# Nanobody substitutions against a melon cysteine proteinase inhibitor

The target is a cysteine proteinase inhibitor A-like protein from melon (Cucumis melo), or possibly one domain of it. The site covered several β-strands and their neighbouring loops.

Target sequence: MSIMSAFKPIEDINDNLEVQDLGNLTVDDHNKKTGENLKFVRVVNGLAASFSDPISPLGGVLYELVLEAITTSKINWTYKARVSKSKAITPPFHMLYSFQSFKPVLEYEHQH

Starting nanobody: QVQLQESGGGLVQPGGSLRLSCAASGSIDGIYIMGWYRQAPGKQREPVAISLSEDVTDYAEPVKGRFTISRDNAQNKVYLQMNSLKPEDTAVYYCWLLDFSGLTLSWGQGTQVTVSS

Backbone model:
């Protein structure tokens, strides 16, 4: 039987080194795909949902991150990113990451 | 909810090839993890391949180099190309999908693959 959690806030996000590194990697992936040169600043907040299957190695985490990066025009802008990670199904079962989406936050949404 | 339907199974000789398809219907927000499991008679189901995206995939050790997972995001389909098939590959193959927006995990009903002389 597969188990899914709801999305939950990521606690202590500024001190969560894994999530901050994930934010940096997400910006790097975006730059590679688009040719932009954003400079990662920090992950501001985020949500995580976990999934698992008790019979198989299927398991991982879905992230929705809000992060800041500096544009080439030196403007600090906010982005929403969706990232997934899943346990590999071949030894040594390292985590695999997929960068699903990366979009700027509209000015109105940022204020709220 | 997403519904999944597998097709493309059948009887094939050792060394042969098959291409399995998995069609997803229903509402998908365009972001999903998808993959294939198999279950041989008398055994627990085991993972075969996983696709986190078009570019991020992984395979179980027994099938590496022989099987290729791919997807057609426009049609919400996933494929499993199976080459150099062996009798050990005989199983029911199930596709599954985890939809990001609904946080739902769906399974297909399976398609039989039989590799036999």
């Amino acid at each position: 039987m597969s188990i899914m959690s709801a999305f939950k806030p990521i606690e202590d996000i500024n001190d969560n080194l894994e999530v901050q590194d994930l934010g940096n990697l997400t910006v790097d992936d975006h730059n590679k795909k688009t040719g932009e040169n954003l400079k990662f600043v920090r992950v501001v907040n985020g949500l995580a949902a976990s999934f698992s299957d008790p019979i198989s190695p299927l398991g991982g985490v879905l992230y929705e991150l809000v992060l800041e990066a500096i544009t080439t025009s030196k403007i600090n802008w906010t982005y929403k990113a969706r990232v997934s990670k899943s346990k590999a199904i071949t030894p040594p079962f390292h985590m695999l990451y997929s960068f699903q989406s990366f979009k700027p936050v509209l000015e109105y949404e940022h204020q709220h | 909810q997403v519904q999944l339907q597998e097709s493309g199974g059948g009887l094939v000789q050792p060394g042969g090839s098959l291409r399995l398809s998995c069609a997803a219907s229903g509402s998908i927000d365009g972001i999903y993890i998808m993959g294939w499991y198999r279950q041989a008679p008398g055994k627990q189901r085991e993972p075969v391949a996983i696709s986190l995206s078009e570019d991020v995939t992984d395979y179980a050790e027994p099938v590496k180099g022989r099987f290729t997972i791919s997807r057609d995001n426009a049609q919400n389909k996933v494929y499993l190309q199976m080459n150099s098939l062996k009798p050990e590959d005989t199983a029911v193959y199930y596709c599954w999908l985890l939809d990001f927006s609904g946080l739902t995990l769906s399974w297909g009903q399976g398609t039989q693959v039989t590799v036999s002389s």

All structures and binding changes here came from a computer model evaluating predicted interfaces, and nothing was measured. Numbering is sequential along each chain, with no antibody scheme. Substituted residues belong to the nanobody, and their contact partners to the target. Each round modified the best design so far, called the reference.

## Round 1: Leu98Val, Phe100Ile, Leu103Val, Leu105Asn

These CDR3 residues lay against the target, with Leu98 on Phe51 and Leu62, Phe100 and Leu103 on Phe7, and Leu105 on Ser2. Predicted binding was severely impaired. No reliable complex emerged, perhaps because the loop lost too much hydrophobic bulk.

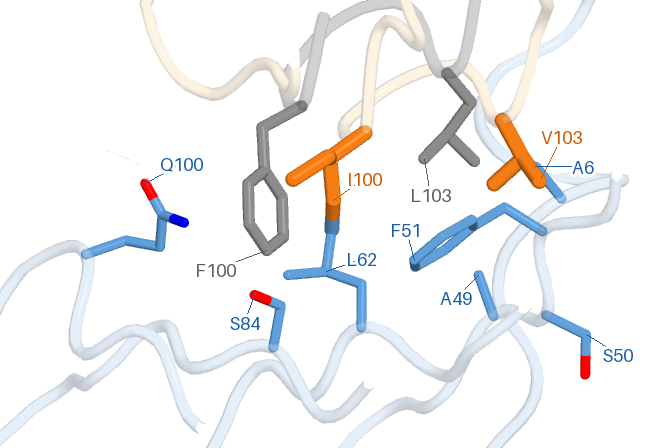
Phe100Ile and Leu103Val near target Phe51, Leu62 and Gln100, with old side chains gray, new ones orange and target residues blue. Each close-up shows one of several predicted models, with close polar atoms joined by dashes; the text follows the consensus of the predictions, so the two can differ.

## Round 2: Val56Ala, Asp58Ser, Tyr59Phe, Leu98Arg

Val56 touched target Ser98, Asp58 hydrogen-bonded to the Ile89 and Thr90 backbone, Tyr59 grazed that loop, and Leu98 met Phe51. The variant was expected to fall far short of the reference. Its placement was uncertain, and arginine on a greasy surface was one plausible cause.

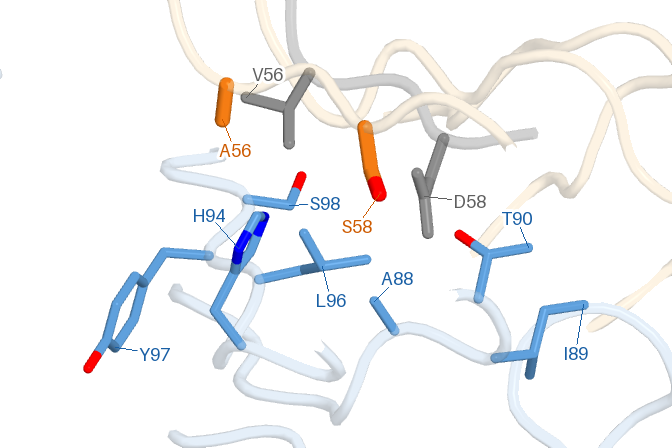
Asp58Ser and Val56Ala near target Ile89, Thr90 and Ser98.

## Round 3: Ser53Asn, Asp58Asn, Tyr59Ser

Ser53 hydrogen-bonded to target Ser98, while Asp58 and Tyr59 faced Ile89 and Thr90. The prediction: a much worse binder. CDR2's hydrogen bonds may have been disturbed, though no dependable structure could confirm it.

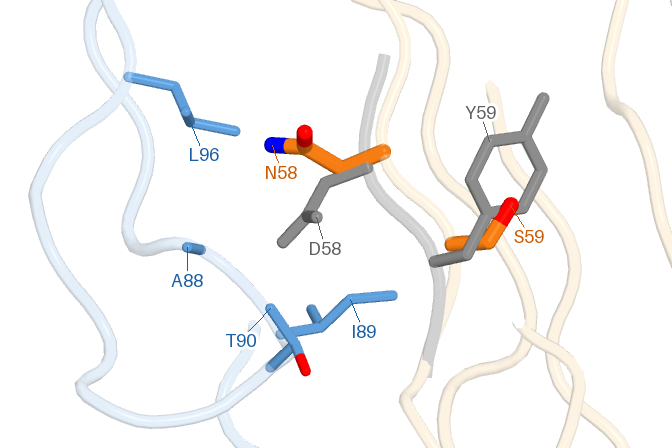
Asp58Asn and Tyr59Ser laid onto the reference pose, near target Ile89 and Thr90.

## Round 4: Ile31Leu, Leu52Met, Asp58Glu, Leu103Ile

Ile31 touched target Gln100, Leu52 lay across Leu96 to Ser98, Asp58 held Ile89, and Leu103 met Phe7. Together the substitutions appeared to impair modelled binding badly. The chemistry was conservative, and the unresolved interface offered no explanation.

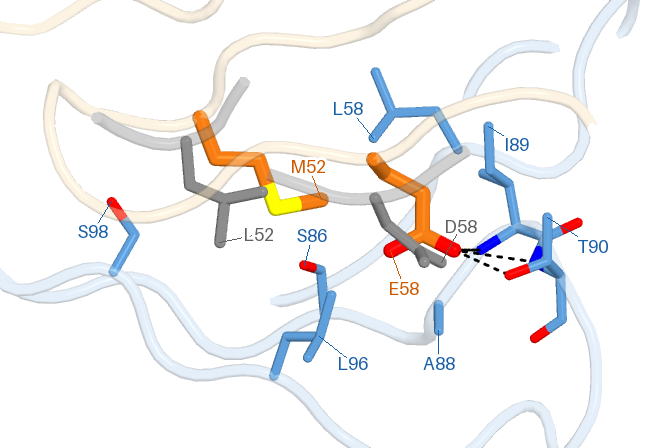
Leu52Met and Asp58Glu near target Ser86, Ile89 and Leu96.

## Round 5: Trp96Leu, Leu98Gln

Trp96 rested on target Leu58, and Leu98 on Met4, Phe51 and Leu62. In this variant, predicted binding was far weaker than in the reference. It docked unreliably, possibly because smaller or more polar side chains covered these hydrophobic partners poorly.

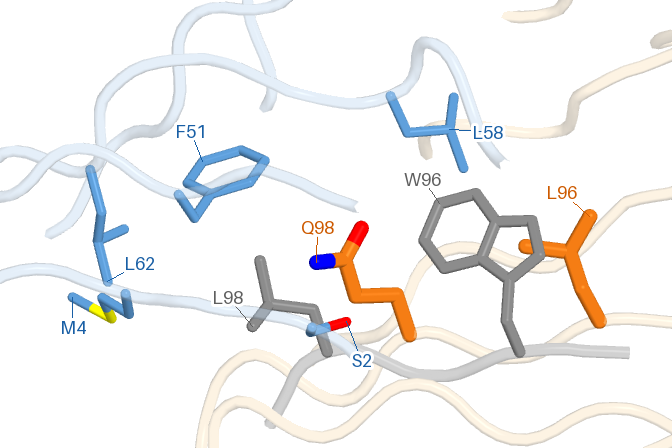
Leu98Gln and Trp96Leu near target Phe51, Leu58 and Leu62.

## Round 6: Tyr59Phe, Phe100Trp, Leu103Val, Leu105Ile

Tyr59 brushed target Ile89 and Thr90, Phe100 contacted Phe7, Leu62, Ser84 and Gln100, Leu103 touched Met4, Ala6, Phe7 and Ala49, and Leu105 met Ser2. For computed binding the set was beneficial, and it became the reference.

Trp100 kept the old partners and added Tyr63, Arg82 and Val83. Val103 touched only Met4 and Phe7, Ile105 added Met4, and Phe59 remained peripheral. The nanobody's Arg45 lost its salt bridge to target Asp53. The larger indole plausibly covered more of the sheet, although its contribution was not isolated.

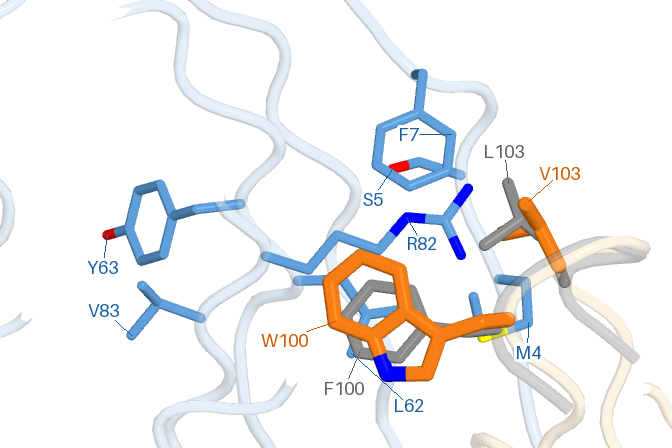
Phe100Trp and Leu103Val near target Phe7, Tyr63 and Arg82.

## Round 7: Ile50Thr, Leu52Lys, Ser53Lys, Val56Tyr

Ile50 touched target Leu58, while the other three gathered around Ser98, with Leu52 also reaching Lys85. Binding-wise, the variant was predicted to be greatly impaired. No convincing complex formed, and two lysines near a target lysine may have been unfavorable.

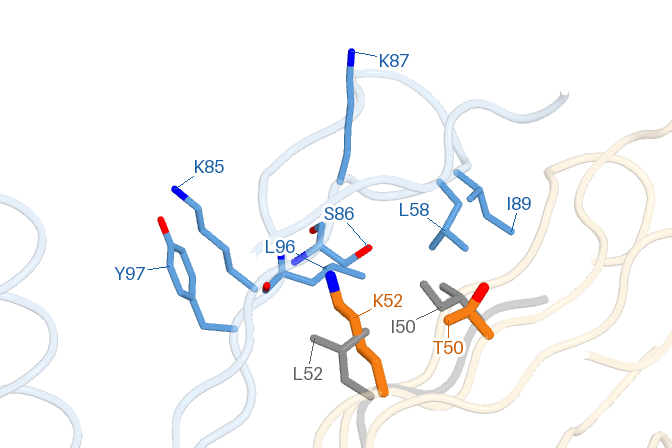
Leu52Lys and Ile50Thr laid onto the reference pose, near target Leu58, Lys85 and Leu96.

## Round 8: Ile33Val, Leu52Tyr, Ser53Tyr, Leu98Pro

Ile33 and Leu98 shared target Phe51, while Leu52 and Ser53 shared Ser98. Given these changes, the variant was expected to trail the reference badly. Its pose was doubtful. The tyrosines could have crowded the interface, or proline could have distorted CDR3.

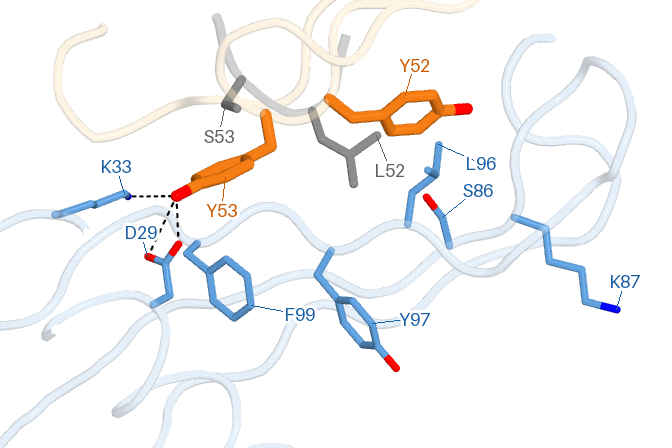
Leu52Tyr and Ser53Tyr near target Ser86, Leu96 and Tyr97.

## Round 9: Gly30Lys, Gly102Ser

Neither glycine, in CDR1 and CDR3 respectively, touched the target consistently. The pair gave a better predicted binder and was carried forward.

The new side chains made no stable contacts either. However, the nanobody's Trp100 gained a hydrogen bond to target Glu64 while leaving Gln100, its Val103 reached Ala6, and its Leu98 left Met4. Replacing flexible glycines may have settled the loops, an indirect effect the contacts could not establish.

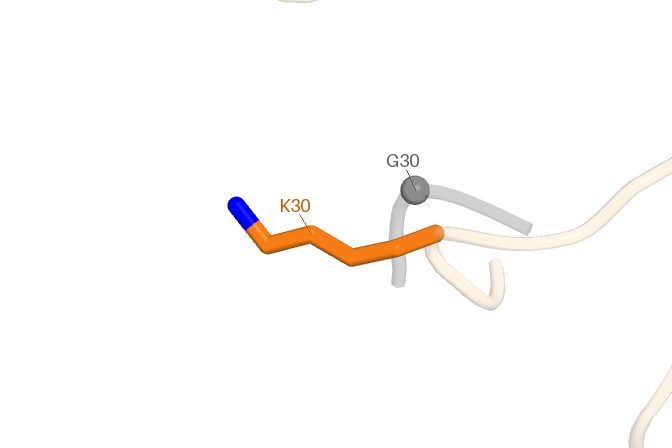
Gly30Lys, with no target residue close enough to draw.

## Round 10: Ile31Phe, Trp100Ser, Val103Lys

Ile31 touched target Arg82 and Gln100, Trp100 spanned Phe7, Leu62 to Glu64 and Arg82, and Val103 met Phe7, Ala49 and Leu62. The combination appeared to damage modelled binding severely. No trustworthy pose remained, probably reflecting the missing indole, the charge on a nonpolar patch, or both.

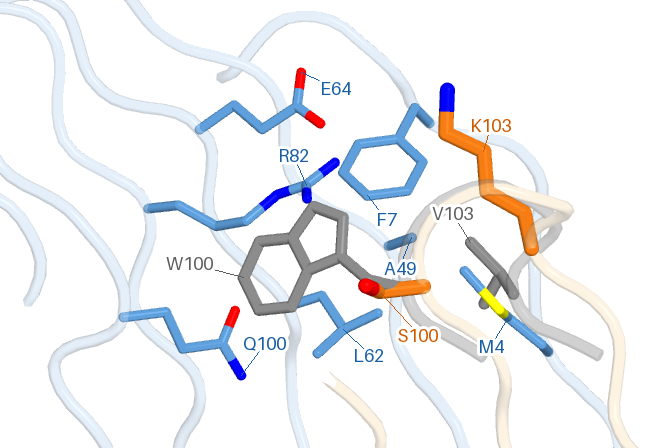
Trp100Ser and Val103Lys near target Phe7, Leu62 and Glu64.

## Round 11: Val56Gln, Phe59Tyr, Val103Thr, Ile105Asn

Val56 touched target Ser98, Val103 sat on Phe7, Ala49 and Leu62, and Phe59 and Ile105 skimmed Thr90 and Ser52 respectively. The variant's computed grip was much weaker than the reference's.

The nanobody shifted, and its Asp29 lost a salt bridge to target Arg82. Tyr59 and Asn105 gained hydrogen bonds to Thr90 and Ser2, but Gln56 and Thr103 made only glancing contacts. Threonine resembles valine in shape, so its polarity may have mattered.

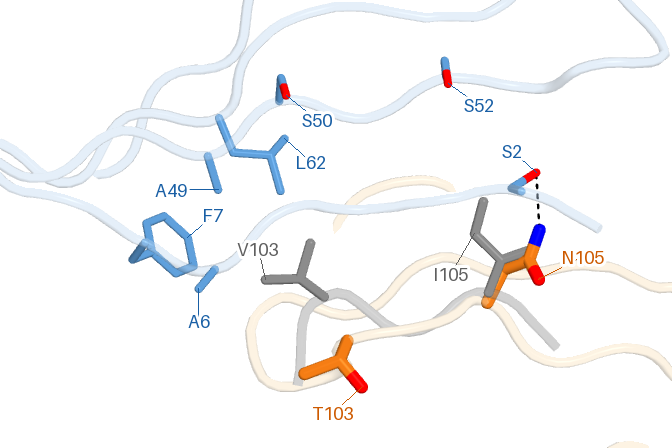
Val103Thr and Ile105Asn near target Ser2, Phe7 and Ala49.

## Round 12: Leu52Ile, Leu98Gly, Trp100Pro, Ile105Gln

Leu52 lay along target Leu96 to Ser98, Leu98 and Trp100 shared Leu62, and Ile105 grazed Ser52. For predicted binding, the set was highly detrimental. The complex was poorly defined, likely because CDR3 lost two large hydrophobic side chains.

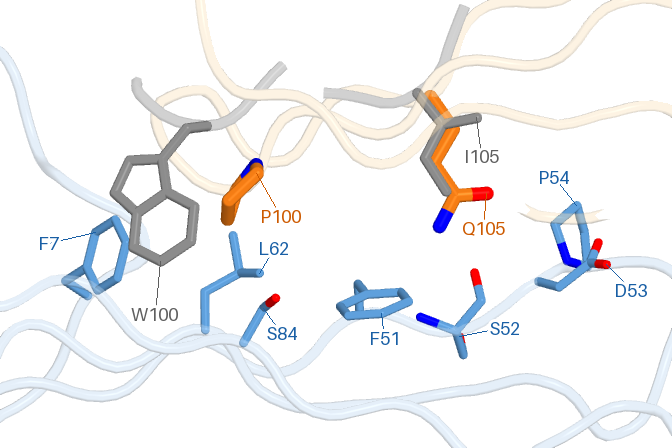
Trp100Pro and Ile105Gln laid onto the reference pose, near target Phe7, Ser52 and Leu62.

## Round 13: Met34Val, Asp58Ala, Ser102Thr

Only Asp58 had steady contacts, touching target Ala88 to Thr90 and Leu96 and hydrogen-bonding to the loop backbone. Predicted binding was impaired. Ala58 only brushed Ile89 and Leu96, while Val34 and Thr102 made no lasting contact. Alanine's short, nonpolar side chain probably left the loop unsupported.

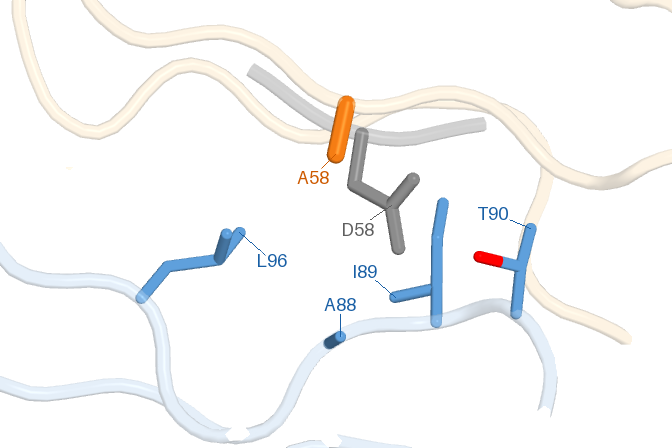
Asp58Ala near target Ala88, Ile89, Thr90 and Leu96.

## Round 14: Leu52Asn, Ser53Gly, Phe59Tyr

Leu52 covered target Lys85, Ser86 and Leu96 to Ser98, Ser53 hydrogen-bonded to Ser98, and Phe59 skimmed Thr90. The variant was expected to fall well below the reference.

Asn52 hydrogen-bonded to Ser84, Ser86, Ser98 and Gln100, and Tyr59 to Thr90, while Gly53 lost its bond. Burying polar groups means stripping away their water, so the new bonds may not have repaid the lost leucine packing.

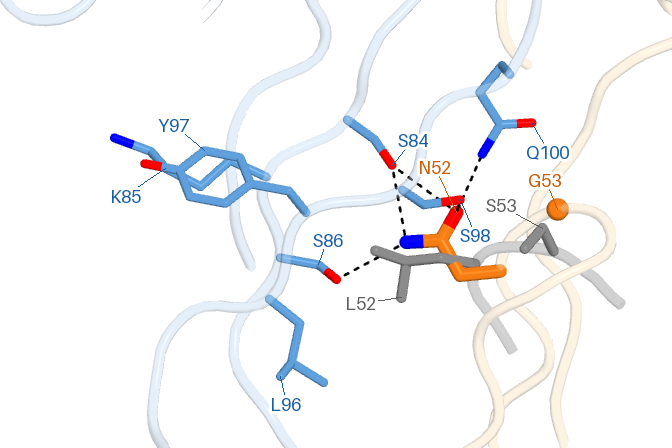
Leu52Asn and Ser53Gly near target Ser84, Ser86, Ser98 and Gln100.

## Round 15: Asp29Ser, Met34Val, Asp58Gln

Asp29 formed a salt bridge with target Arg82, Met34 had no regular partner, and Asp58 held the Ile89 and Thr90 backbone. The prediction: a better binder, which became the reference.

Ser29 and Val34 made no steady contacts. Gln58 kept Ala88, Leu96 and the Ile89 hydrogen bond but released Thr90. The nanobody's Trp100 regained target Gln100, and its Ile105 and Trp107 engaged Asp53, while its Ile33 and Leu52 lost some packing. Met34Val also appeared in round 13, so it did not guarantee a gain. A long, neutral amide may have suited the loop, but no substitution was isolated.

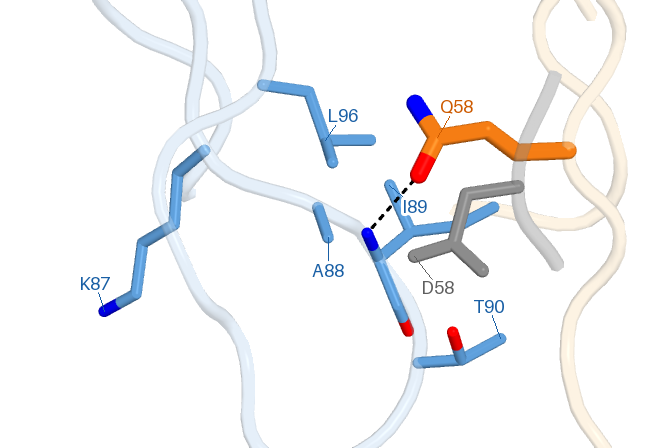
Asp58Gln near target Ala88, Ile89 and Leu96.

## Round 16: Ile31Thr, Val103Asp

Ile31 touched target Arg82 and Gln100, and Val103 sat on Phe7, Ala49 and Leu62. The pair appeared to weaken modelled binding drastically. Docking was inconclusive, and a carboxylate against that nonpolar patch was a likely liability.

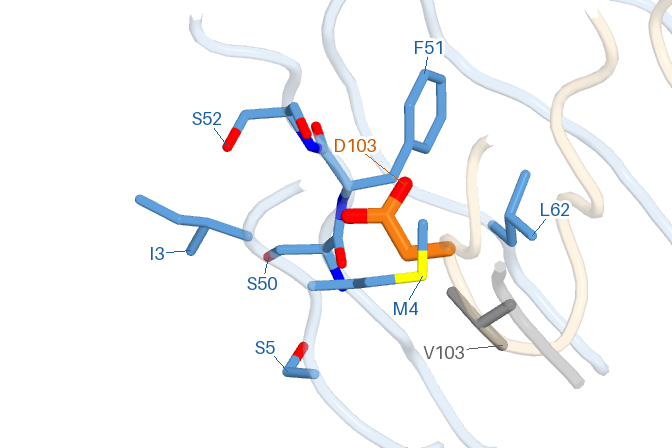
Val103Asp laid onto the reference pose, near target Met4, Phe51 and Leu62.

## Round 17: Leu52Asn, Val103Arg, Thr104Val

Leu52 touched target Ser98, Val103 occupied the Phe7 patch, and Thr104 had no consistent partner. Here the predicted association was far weaker than the reference's. No credible pose emerged, perhaps because two hydrophobic contact residues became polar or charged.

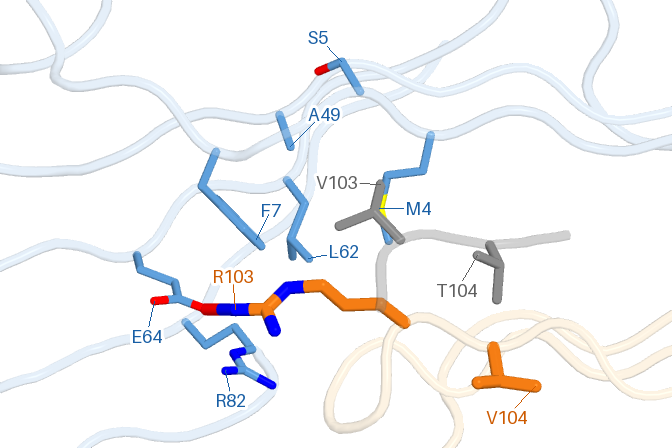
Val103Arg and Thr104Val near target Phe7, Ala49 and Leu62.

## Round 18: Ile31Phe, Glu54Pro

Ile31 lay against target Arg82 and Gln100, while Glu54 made no steady contact. For computed binding the pair was roughly neutral, and the reference stayed.

Phe31 added Ser101, and Pro54 remained uninvolved. The nanobody's Trp100 lost target Tyr63, and its Lys30 approached the like-charged target Lys103, possibly offsetting the extra packing. This tolerance suggested that Ile31Phe was not round 10's main problem.

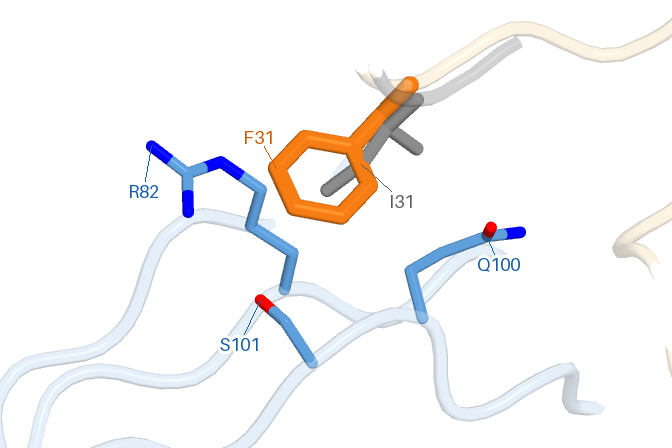
Ile31Phe near target Arg82, Gln100 and Ser101.

## Round 19: Ile31Lys, Leu52Lys, Val56Gly

Ile31 touched target Arg82, Leu52 lay on Ser98 with a backbone hydrogen bond to Gln100, and Val56 grazed Ser98. Predicted binding was sharply impaired. The placement was unreliable, and lysine beside Arg82 could have added repulsion to lost packing.

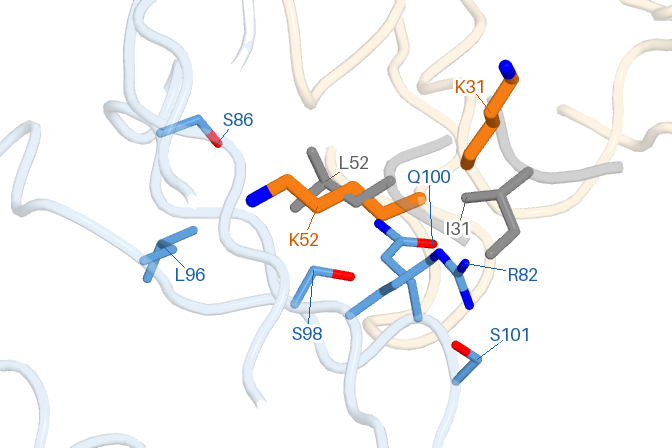
Leu52Lys and Ile31Lys laid onto the reference pose, near target Arg82, Ser98 and Gln100.

## The final design

The best design came from round 15, with a confidently modelled interface and far better predicted binding than the start. It carried Asp29Ser, Gly30Lys, Met34Val, Asp58Gln, Tyr59Phe, Phe100Trp, Gly102Ser, Leu103Val and Leu105Ile.

Final nanobody: QVQLQESGGGLVQPGGSLRLSCAASGSISKIYIVGWYRQAPGKQREPVAISLSEDVTQFAEPVKGRFTISRDNAQNKVYLQMNSLKPEDTAVYYCWLLDWSSVTISWGQGTQVTVSS

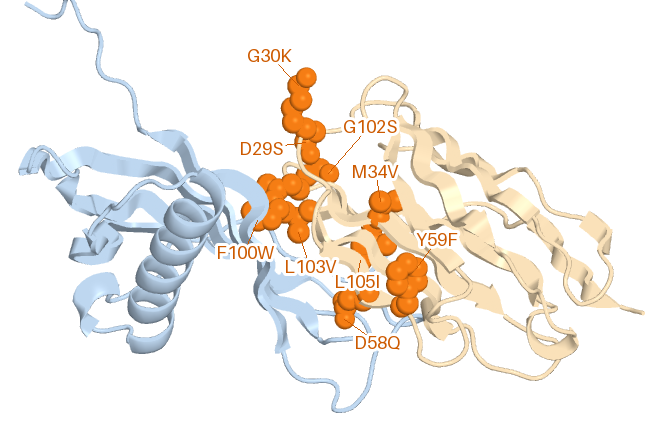
The final complex, with the target pale blue, the nanobody pale orange and side chains differing from the start as orange spheres.

## What this target wants

The predictions favored a hydrophobic CDR3: Trp96 on target Leu58, Leu98 on Phe51 and Leu62, and Val103 on Phe7, Ala49 and Leu62. Trp100 made the broadest contact, spreading across the sheet and hydrogen-bonding to Glu64.

Outside CDR3, they favored leucine at 52 against target Ser98, isoleucine or phenylalanine at 31 against Arg82 and Gln100, and a side chain at 58 able to pack and hydrogen-bond to the Ile89 backbone. Glutamine and aspartate both did so, though variants carrying asparagine or glutamate there fared badly. Framework Tyr37, Arg45, Pro47 and Trp107, never varied, covered target Asp53 to Pro57.

The predictions disfavored shrinking position 100, replacing Leu52 or Leu98, and placing polar or charged groups at 31 or 103. Extra hydrogen bonds did not rescue variants that lost hydrophobic packing. Because substitutions always came in groups, these preferences remain inferences.